The target was HPr from Desulfovibrionaceae, the small phosphocarrier protein of the bacterial phosphotransferase system.

Target sequence: MNSQATRHEDSGEPPAVLRHVCVLDEMGLHARPAARLAQEAQKFSADIRLVSGKQEVDAKSILDILTLAVGNGAKVAIKAVGEDAEEAIEHLERLFRNKFQED

The site was mostly helical. One stretch of the target presented Ala31, Arg32, Ala35, Arg36 and Gln39, while another ran from Ser61, in a loop, through Ile62, Leu63, Asp64, Leu66 and Thr67. The starting design, a 76-residue minibinder, met this surface mainly with its second helix.

Starting sequence: SVFDKILRLAREAAREINKEIEDNEDLKEFYKQFDKIIVKYIIAEEEDDEESEKIMEELAREFKELYREFREAMAQ

Predicted structure:
Amino acid sequence: MNSQATRHEDSGEPPAVLRHVCVLDEMGLHARPAARLAQEAQKFSADIRLVSGKQEVDAKSILDILTLAVGNGAKVAIKAVGEDAEEAIEHLERLFRNKFQED
Amino acid sequence: SVFDKILRLAREAAREINKEIEDNEDLKEFYKQFDKIIVKYIIAEEEDDEESEKIMEELAREFKELYREFREAMAQ
């Protein structure tokens, strides 16, 4: 069991898995990495959110992701709720680390 | 470029939908369909082969039709 994921309990909801990542792409989370992120997030049944400051958006929607307007070096939280939340978090963290260049 | 126009129009539509959403199922469906077309277009563009060109042409046609329907819905 990977102990790197952080669980965040909210009243009346299943446990959330939360992970902090950094935007390493020099142009930020623009259309191409946003599309890859949305595509990969859609492979999981979990509800997946990206959190930046006070903004929280659906990680499965490119239009939502682009609303964050996060740049290079920004820290973003990935929040997932669902049966495959831990798997989703681990997968998406790798995408951020690899600047969305994974096969 | 064709993609730049599609993305610009879709983002503008998304902003319009977000301003006036009151649990409107039709507008939520437009949002989802715009989102899907954009992702599929980007993916096809990255494949950069002859089949991808046909897919992109079909997606552009689908977008034009969807956008026209969206404009009609917003005019109501």
């Amino acid at each position: 069991m990977n102990s790197q994921a952080t669980r965040h309990e909210d009243s009346g909801e299943p446990p959330a898995v939360l992970r902090h990542v950094c935007v390493l792409d020099e142009m930020g989370l623009h259309a191409r990495p946003a599309a890859r992120l949305a595509q990969e997030a859609q492979k999981f049944s979990a509800d997946i959110r990206l959190v930046s400051g006070k903004q929280e958006v659906d990680a499965k929607s490119i239009l939502d992701i682009l609303t964050l307007a996060v740049g290079n070096g920004a820290k973003v939280a990935i929040k997932a709720v669902g049966e495959d939340a831990e798997e989703a978090i681990e997968h998406l963290e790798r995408l951020f680390r690899n600047k969305f260049q994974e096969d | 470029s064709v993609f730049d126009k599609i993305l610009r129009l879709a983002r503008e539509a998304a902003r319009e939908i977000n301003k006036e959403i009151e649990d409107n199922e039709d507008l939520k469906e437009f949002y989802k369909q715009f989102d899907k077309i954009i992702v599929k277009y980007i993916i096809a563009e990255e494949e950069d082969d002859e089949e991808s060109e046909k897919i992109m042409e079909e997606l552009a046609r689908e977008f034009k039709e969807l956008y026209r329907e969206f404009r009609e819905a917003m005019a109501q």

All structures and binding outcomes here were computed, and none was measured. Each step modified the best design so far and was compared with it, and substituted residues always belonged to the binder.

## Step 1: positions 39 and 46

For this binder, threonine in place of Val39 with tryptophan in place of Glu46 was predicted to hinder binding. The tryptophan spread over target Arg32, Ala35, Arg36 and Gln39, giving up a salt bridge to Arg32. Threonine still touched target Ile62, but binder Ile38 lost both Ile62 and Leu63. The bulky ring may have gained its surface at the expense of packing nearby.

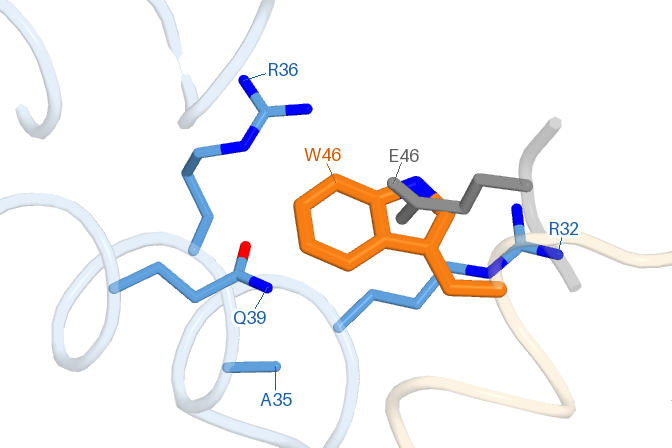
Tryptophan in place of Glu46 beside target Arg32, Ala35, Arg36 and Gln39, with old side chains gray, new ones orange and target residues blue in all close-ups. Here and below, any dashes link polar atoms that lie close in one sampled model; the text follows the consensus of the predictions, so the two can differ.

## Step 2: positions 10 and 43

Once leucine was put in place of Ala10 and tryptophan in place of Ile43, the modelled interaction was undermined. Leucine reached target Leu63 better than alanine had, and tryptophan kept the contact with target Gln39. However, binder Tyr31 lost its hydrogen bond to target Asp64, and binder Ile38 and Val39 each lost a hydrophobic contact, suggesting that the added bulk disturbed the fit.

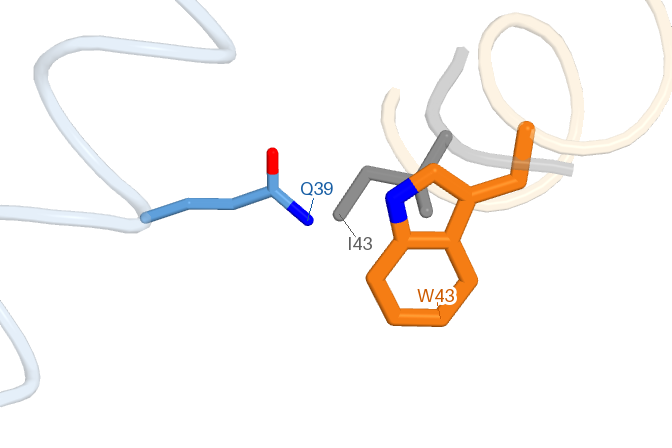
Tryptophan in place of Ile43, with target Gln39.

## Step 3: positions 35 and 43

Glutamine in place of Asp35 with leucine in place of Ile43 was evaluated, and the prediction was strongly unfavorable. Glutamine retained the hydrogen bonds to target Ser61 and the backbone of Ile62 and Leu63, while leucine only grazed target Gln39. The contacts did not explain so large a drop, though a neutral amide generally accepts backbone hydrogen bonds less strongly than a carboxylate.

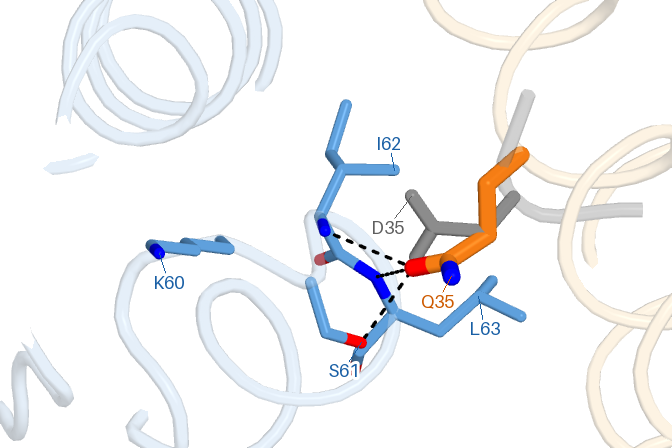
Glutamine in place of Asp35, with target Lys60, Ser61, Ile62 and Leu63.

## Step 4: positions 10, 42 and 45

The variant with isoleucine in place of Ala10, alanine in place of Ile42 and serine in place of Glu45 was expected to bind far more weakly. It could not be placed reliably on the target. The shortened side chains presumably gave up Ile42's packing against target Ala35 and Glu45's salt bridge to target Arg32.

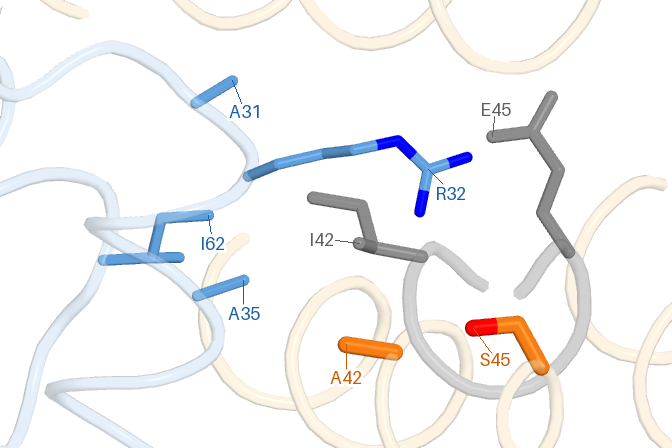
Alanine in place of Ile42 and serine in place of Glu45, near target Ala31, Arg32, Ala35 and Ile62.

## Step 5: positions 31 and 43

The variant with phenylalanine in place of Tyr31 and leucine in place of Ile43 showed poorer predicted binding. Phenylalanine still lay against target Leu63 but lacked the hydroxyl that had bonded to Asp64. Leucine again barely reached target Gln39, and binder Ile38 slipped off Leu63, so the hydroxyl alone could not be blamed.

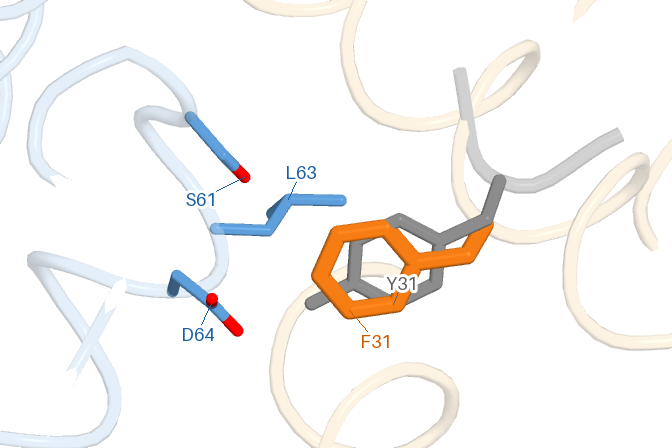
Phenylalanine in place of Tyr31, with target Ser61, Leu63 and Asp64.

## Step 6: positions 7, 31 and 38

Alanine in place of Leu7, glycine in place of Tyr31 and leucine in place of Ile38 were predicted to hinder binding severely. No dependable complex emerged. Tyr31 and Ile38 had both covered target Leu63, and glycine, which lacks a side chain and tends to destabilize helices, was an unlikely stand-in for the ring.

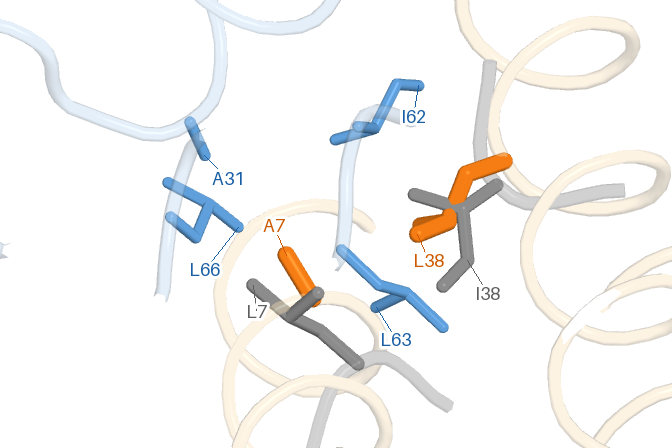
Leucine in place of Ile38 and alanine in place of Leu7, near target Ala31, Ile62, Leu63 and Leu66.

## Step 7: positions 34 and 42

With valine in place of Phe34 and leucine in place of Ile42, the computed interaction was badly undermined. The binder's placement became uncertain. Phe34 had only brushed target Leu63 and may have mattered more to the binder's own fold, while leucine's different branching may have fitted poorly against target Ala35.

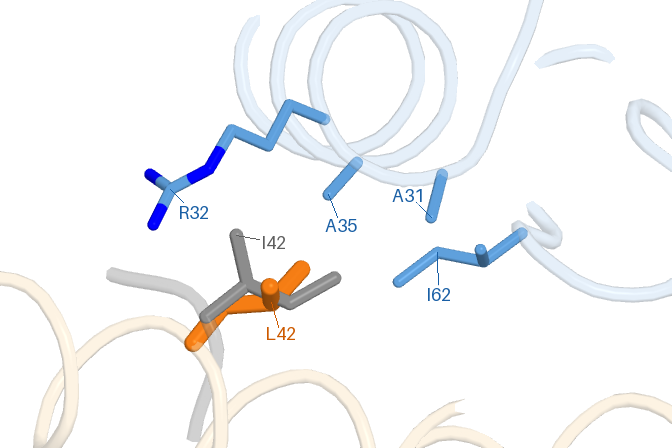
Leucine in place of Ile42, near target Ala31, Arg32, Ala35 and Ile62.

## Step 8: positions 14 and 45

For phenylalanine in place of Ala14 with leucine in place of Glu45, the prediction was very unfavorable. No convincing bound arrangement was found. Ala14 had sat just within reach of target Leu63, perhaps leaving no room for a ring, and leucine could not replace glutamate's charge opposite target Arg32.

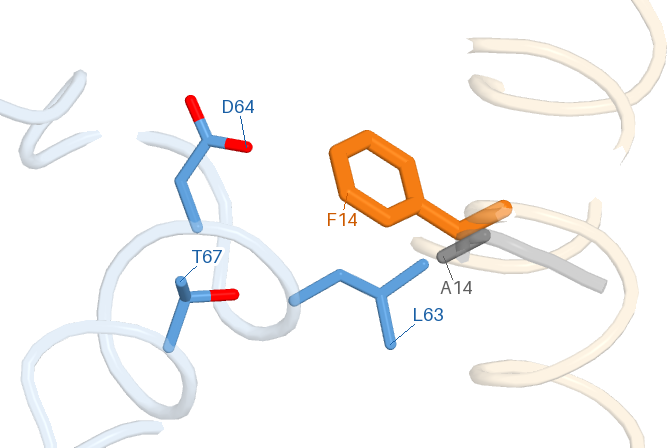
Phenylalanine in place of Ala14, near target Leu63, Asp64 and Thr67.

## Step 9: positions 7 and 43

Alanine in place of Leu7 with leucine in place of Ile43 was expected to give much weaker binding. Position 7 touched target Ala31 and Leu66 only lightly either way, and the hold on target Gln39 loosened. Binder Phe3 gained contacts, but binder Asp35 and Ile38 lost packing against target Ser61 and Leu63, respectively. The larger drop than in step 5, which shared Leu43, hinted that Leu7 helped seat the helices.

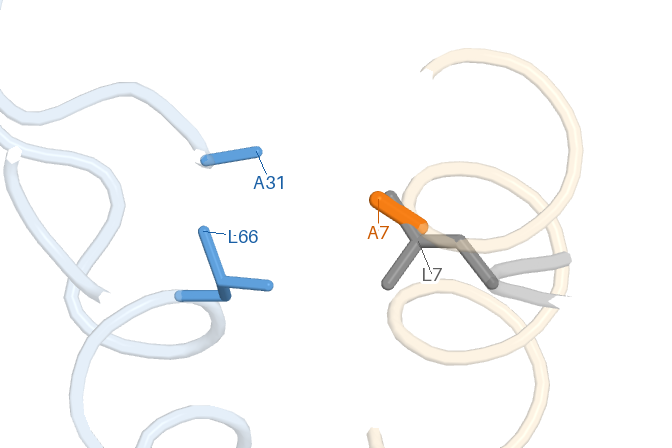
Alanine in place of Leu7, with target Ala31 and Leu66.

## Step 10: positions 15 and 46

The variant with isoleucine in place of Arg15 and methionine in place of Glu46 showed better predicted binding. Isoleucine brushed target Thr67, where arginine had made no lasting contact. Methionine traded a salt bridge for packing against target Arg32, and binder Ile42 gained target Ile62. Because binder Glu45 still paired with Arg32, a flexible nonpolar neighbor may have served better than another acid. Both substitutions were carried forward.

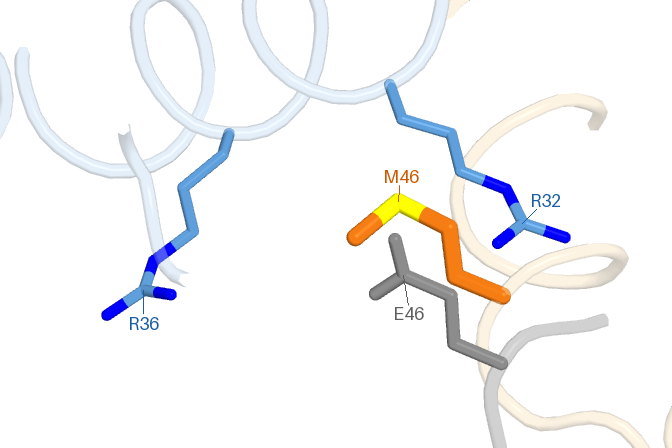
Methionine in place of Glu46, with target Arg32 and Arg36.

## Step 11: positions 31 and 35

For this binder, alanine in place of Tyr31 with histidine in place of Asp35 was predicted to hinder binding greatly. The complex could not be modelled with confidence. The original residues had hydrogen-bonded along target Ser61 to Asp64, a network that a methyl group and a bulky imidazole probably could not reproduce.

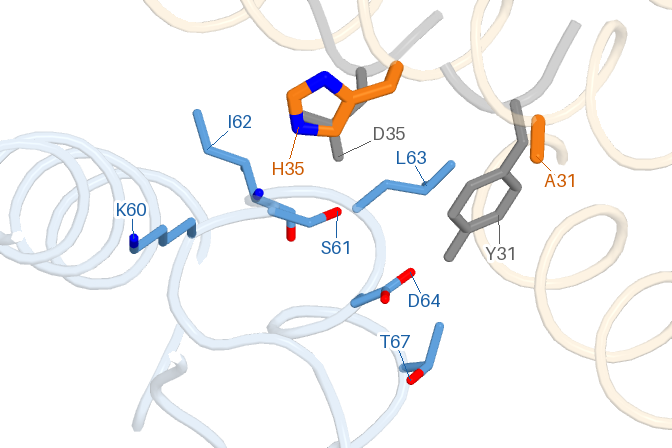
Histidine in place of Asp35 and alanine in place of Tyr31, near target Ser61, Ile62, Leu63 and Asp64.

## Step 12: positions 35 and 45

Once tyrosine stood in place of Asp35 and tryptophan in place of Glu45, the predicted interaction was sharply weakened. No reliable binding position remained. Both acids had had polar partners, Asp35 around target Ser61 and Glu45 at target Arg32, and large aromatics likely suited neither spot.

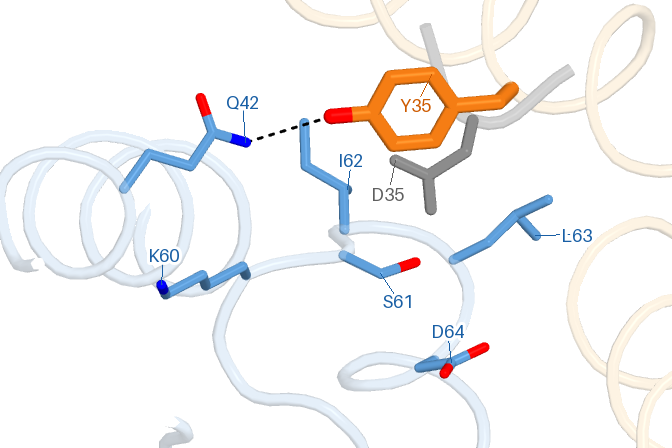
Tyrosine in place of Asp35, near target Lys60, Ser61, Ile62 and Leu63.

## Step 13: positions 11, 42 and 45

Leucine in place of Arg11, leucine in place of Ile42 and glutamine in place of Glu45 drew a strongly unfavorable prediction. Leu11 packed against target Leu66 but lost arginine's hydrogen bond to its backbone. Leu42 merely skimmed target Ala31, Ala35 and Ile62. Gln45 and binder Met46 both let go of target Arg32, suggesting that glutamate's shape without its charge was insufficient.

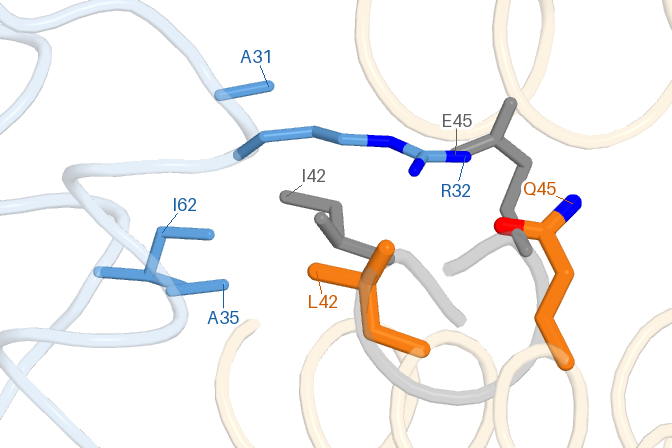
Leucine in place of Ile42 and glutamine in place of Glu45, near target Ala31, Arg32, Ala35 and Ile62.

## Step 14: positions 11 and 45

The variant with asparagine in place of Arg11 and tyrosine in place of Glu45 was expected to bind much more weakly than the best design so far. The short asparagine scarcely reached target Leu66 and Thr67, and tyrosine found no steady partner. Losing both the backbone hydrogen bond to Leu66 and the salt bridge to target Arg32 plausibly explained the drop.

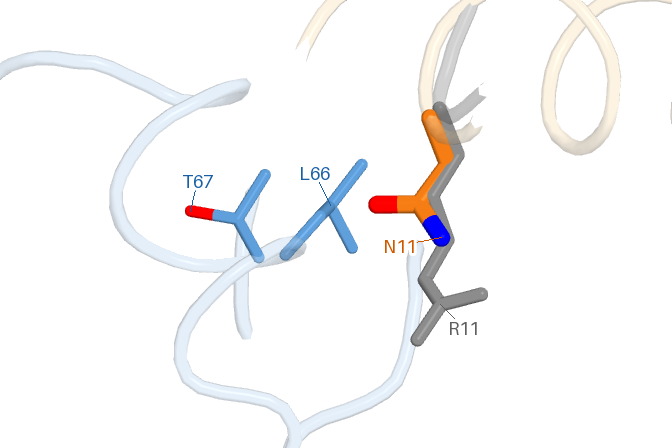
Asparagine in place of Arg11, with target Leu66 and Thr67.

## Step 15: positions 38 and 39

The variant with tryptophan in place of Ile38 and asparagine in place of Val39 showed far poorer computed binding. Its docking was too uncertain to interpret. Both original residues had rested on target Ile62, a hydrophobic spot that tryptophan may have crowded and polar asparagine would have matched poorly.

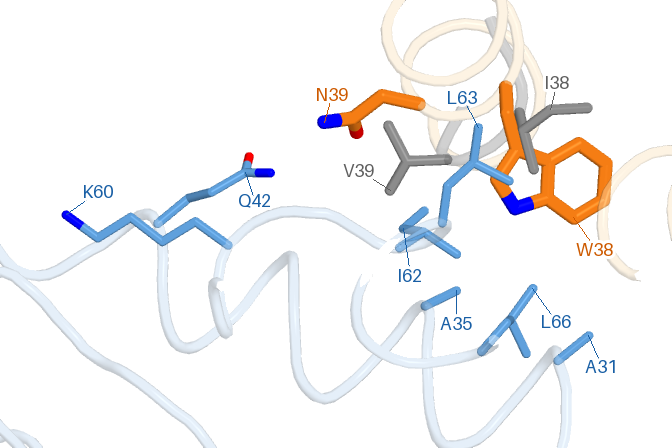
Tryptophan in place of Ile38 and asparagine in place of Val39, near target Ala35, Ile62, Leu63 and Leu66.

## Step 16: positions 10 and 31

Valine in place of Ala10 with phenylalanine in place of Tyr31 was predicted to hinder binding severely. No trustworthy complex was obtained. Phenylalanine could not make tyrosine's hydrogen bonds to target Asp64, and valine added bulk near target Leu63, as the larger residues tried at position 10 had done.

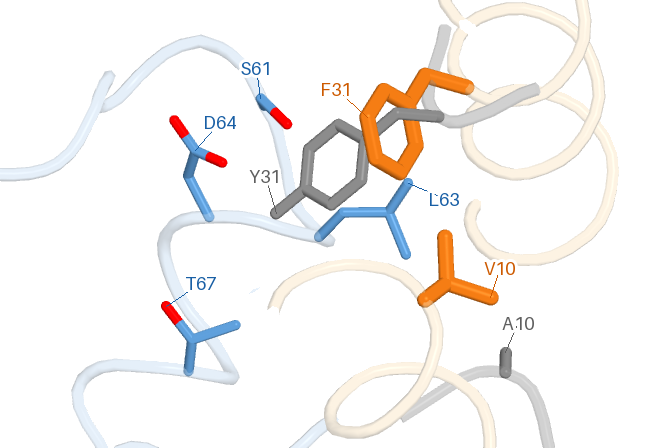
Phenylalanine in place of Tyr31 and valine in place of Ala10, near target Ser61, Leu63, Asp64 and Thr67.

## Step 17: positions 39 and 42

With leucine in place of Val39 and threonine in place of Ile42, the modelled interaction was strengthened. The longer leucine spanned target Ile62 and Ala35. Threonine, branched near the backbone like isoleucine but smaller, kept target Ala31 and Ala35 while releasing Ile62. Binder Leu7 and Ile43 also settled against those alanines, so the paired size changes may have allowed a closer fit. Both substitutions were kept.

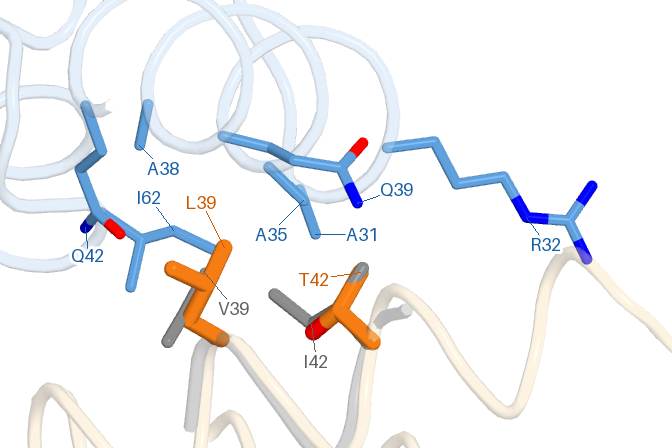
Threonine in place of Ile42 and leucine in place of Val39, near target Ala31, Ala35 and Ile62.

## Step 18: positions 11, 18 and 34

For tyrosine in place of Arg11, lysine in place of Asn18 and methionine in place of Phe34, the prediction was favorable. Tyrosine covered target Thr67 as well as Leu66. Where asparagine had had no stable partner, lysine formed a salt bridge with target Asp64 and a hydrogen bond with Thr67. Methionine, like phenylalanine, only grazed target Leu63. Binder Ile15 packed against Thr67, and binder Thr42 reached target Ile62. The first helix's wider grip probably helped, though no substitution was tested alone. All three were carried forward.

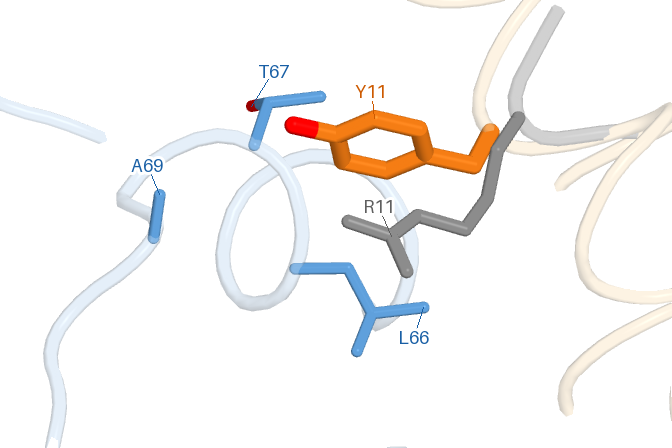
Tyrosine in place of Arg11, with target Leu66, Thr67 and Ala69.

## Step 19: positions 18, 31 and 34

The variant with leucine in place of Lys18, alanine in place of Tyr31 and tyrosine in place of Met34 was expected to bind far more weakly. Leucine packed against target Leu63, but alanine and the new tyrosine hardly touched it, and binder Leu7 and Tyr11 each lost a contact. Target Asp64 lost both its salt bridge and its hydrogen bonds, a likely source of the decline.

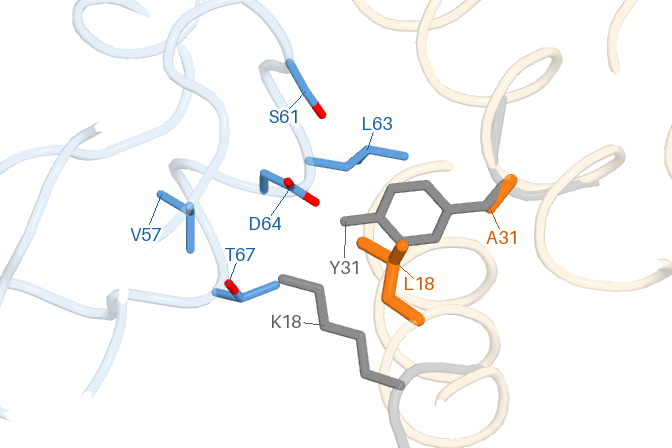
Leucine in place of Lys18 and alanine in place of Tyr31, near target Ser61, Leu63, Asp64 and Thr67.

## The final design and the target's preferences

The best design overall came from step 18 and included the substitutions from steps 10 and 17. Its interface was modelled confidently, and its predicted binding was far better than that of the start.

Final sequence: SVFDKILRLAYEAAIEIKKEIEDNEDLKEFYKQMDKIILKYTIAEMEDDEESEKIMEELAREFKELYREFREAMAQ

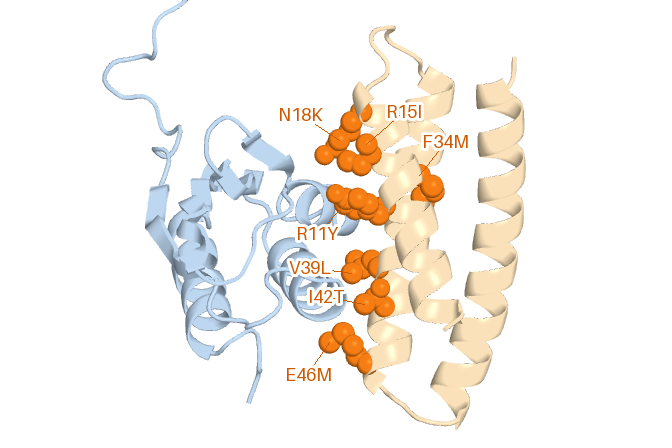
The whole final complex, with the target pale blue, the binder pale orange and side chains that differ from the start as orange spheres.

Because substitutions always came in groups, individual preferences remained inferences. The predictions favored three polar anchors on the binder: Asp35 against target Ser61 and the adjoining backbone, Tyr31 bonded to target Asp64, and Glu45 paired with target Arg32. Every variant that replaced one fared worse.

Between these anchors, the predictions favored moderately sized side chains, with binder Ile38, Leu39, Thr42 and Ile43 covering target Ile62, Leu63 and the surface around Ala35, and Met46 lying along target Arg32. On the first helix, they favored Leu7 against target Ala31, Tyr11 and Ile15 over the target's Leu66 and Thr67 patch, and a positive Lys18 beside target Asp64.

They disfavored enlarging binder Ala10 or Ala14, tryptophan along the second helix, polar residues at position 39, and leucine at 42 or 43. Extra contact from a larger side chain did not pay when neighboring residues lost their hold.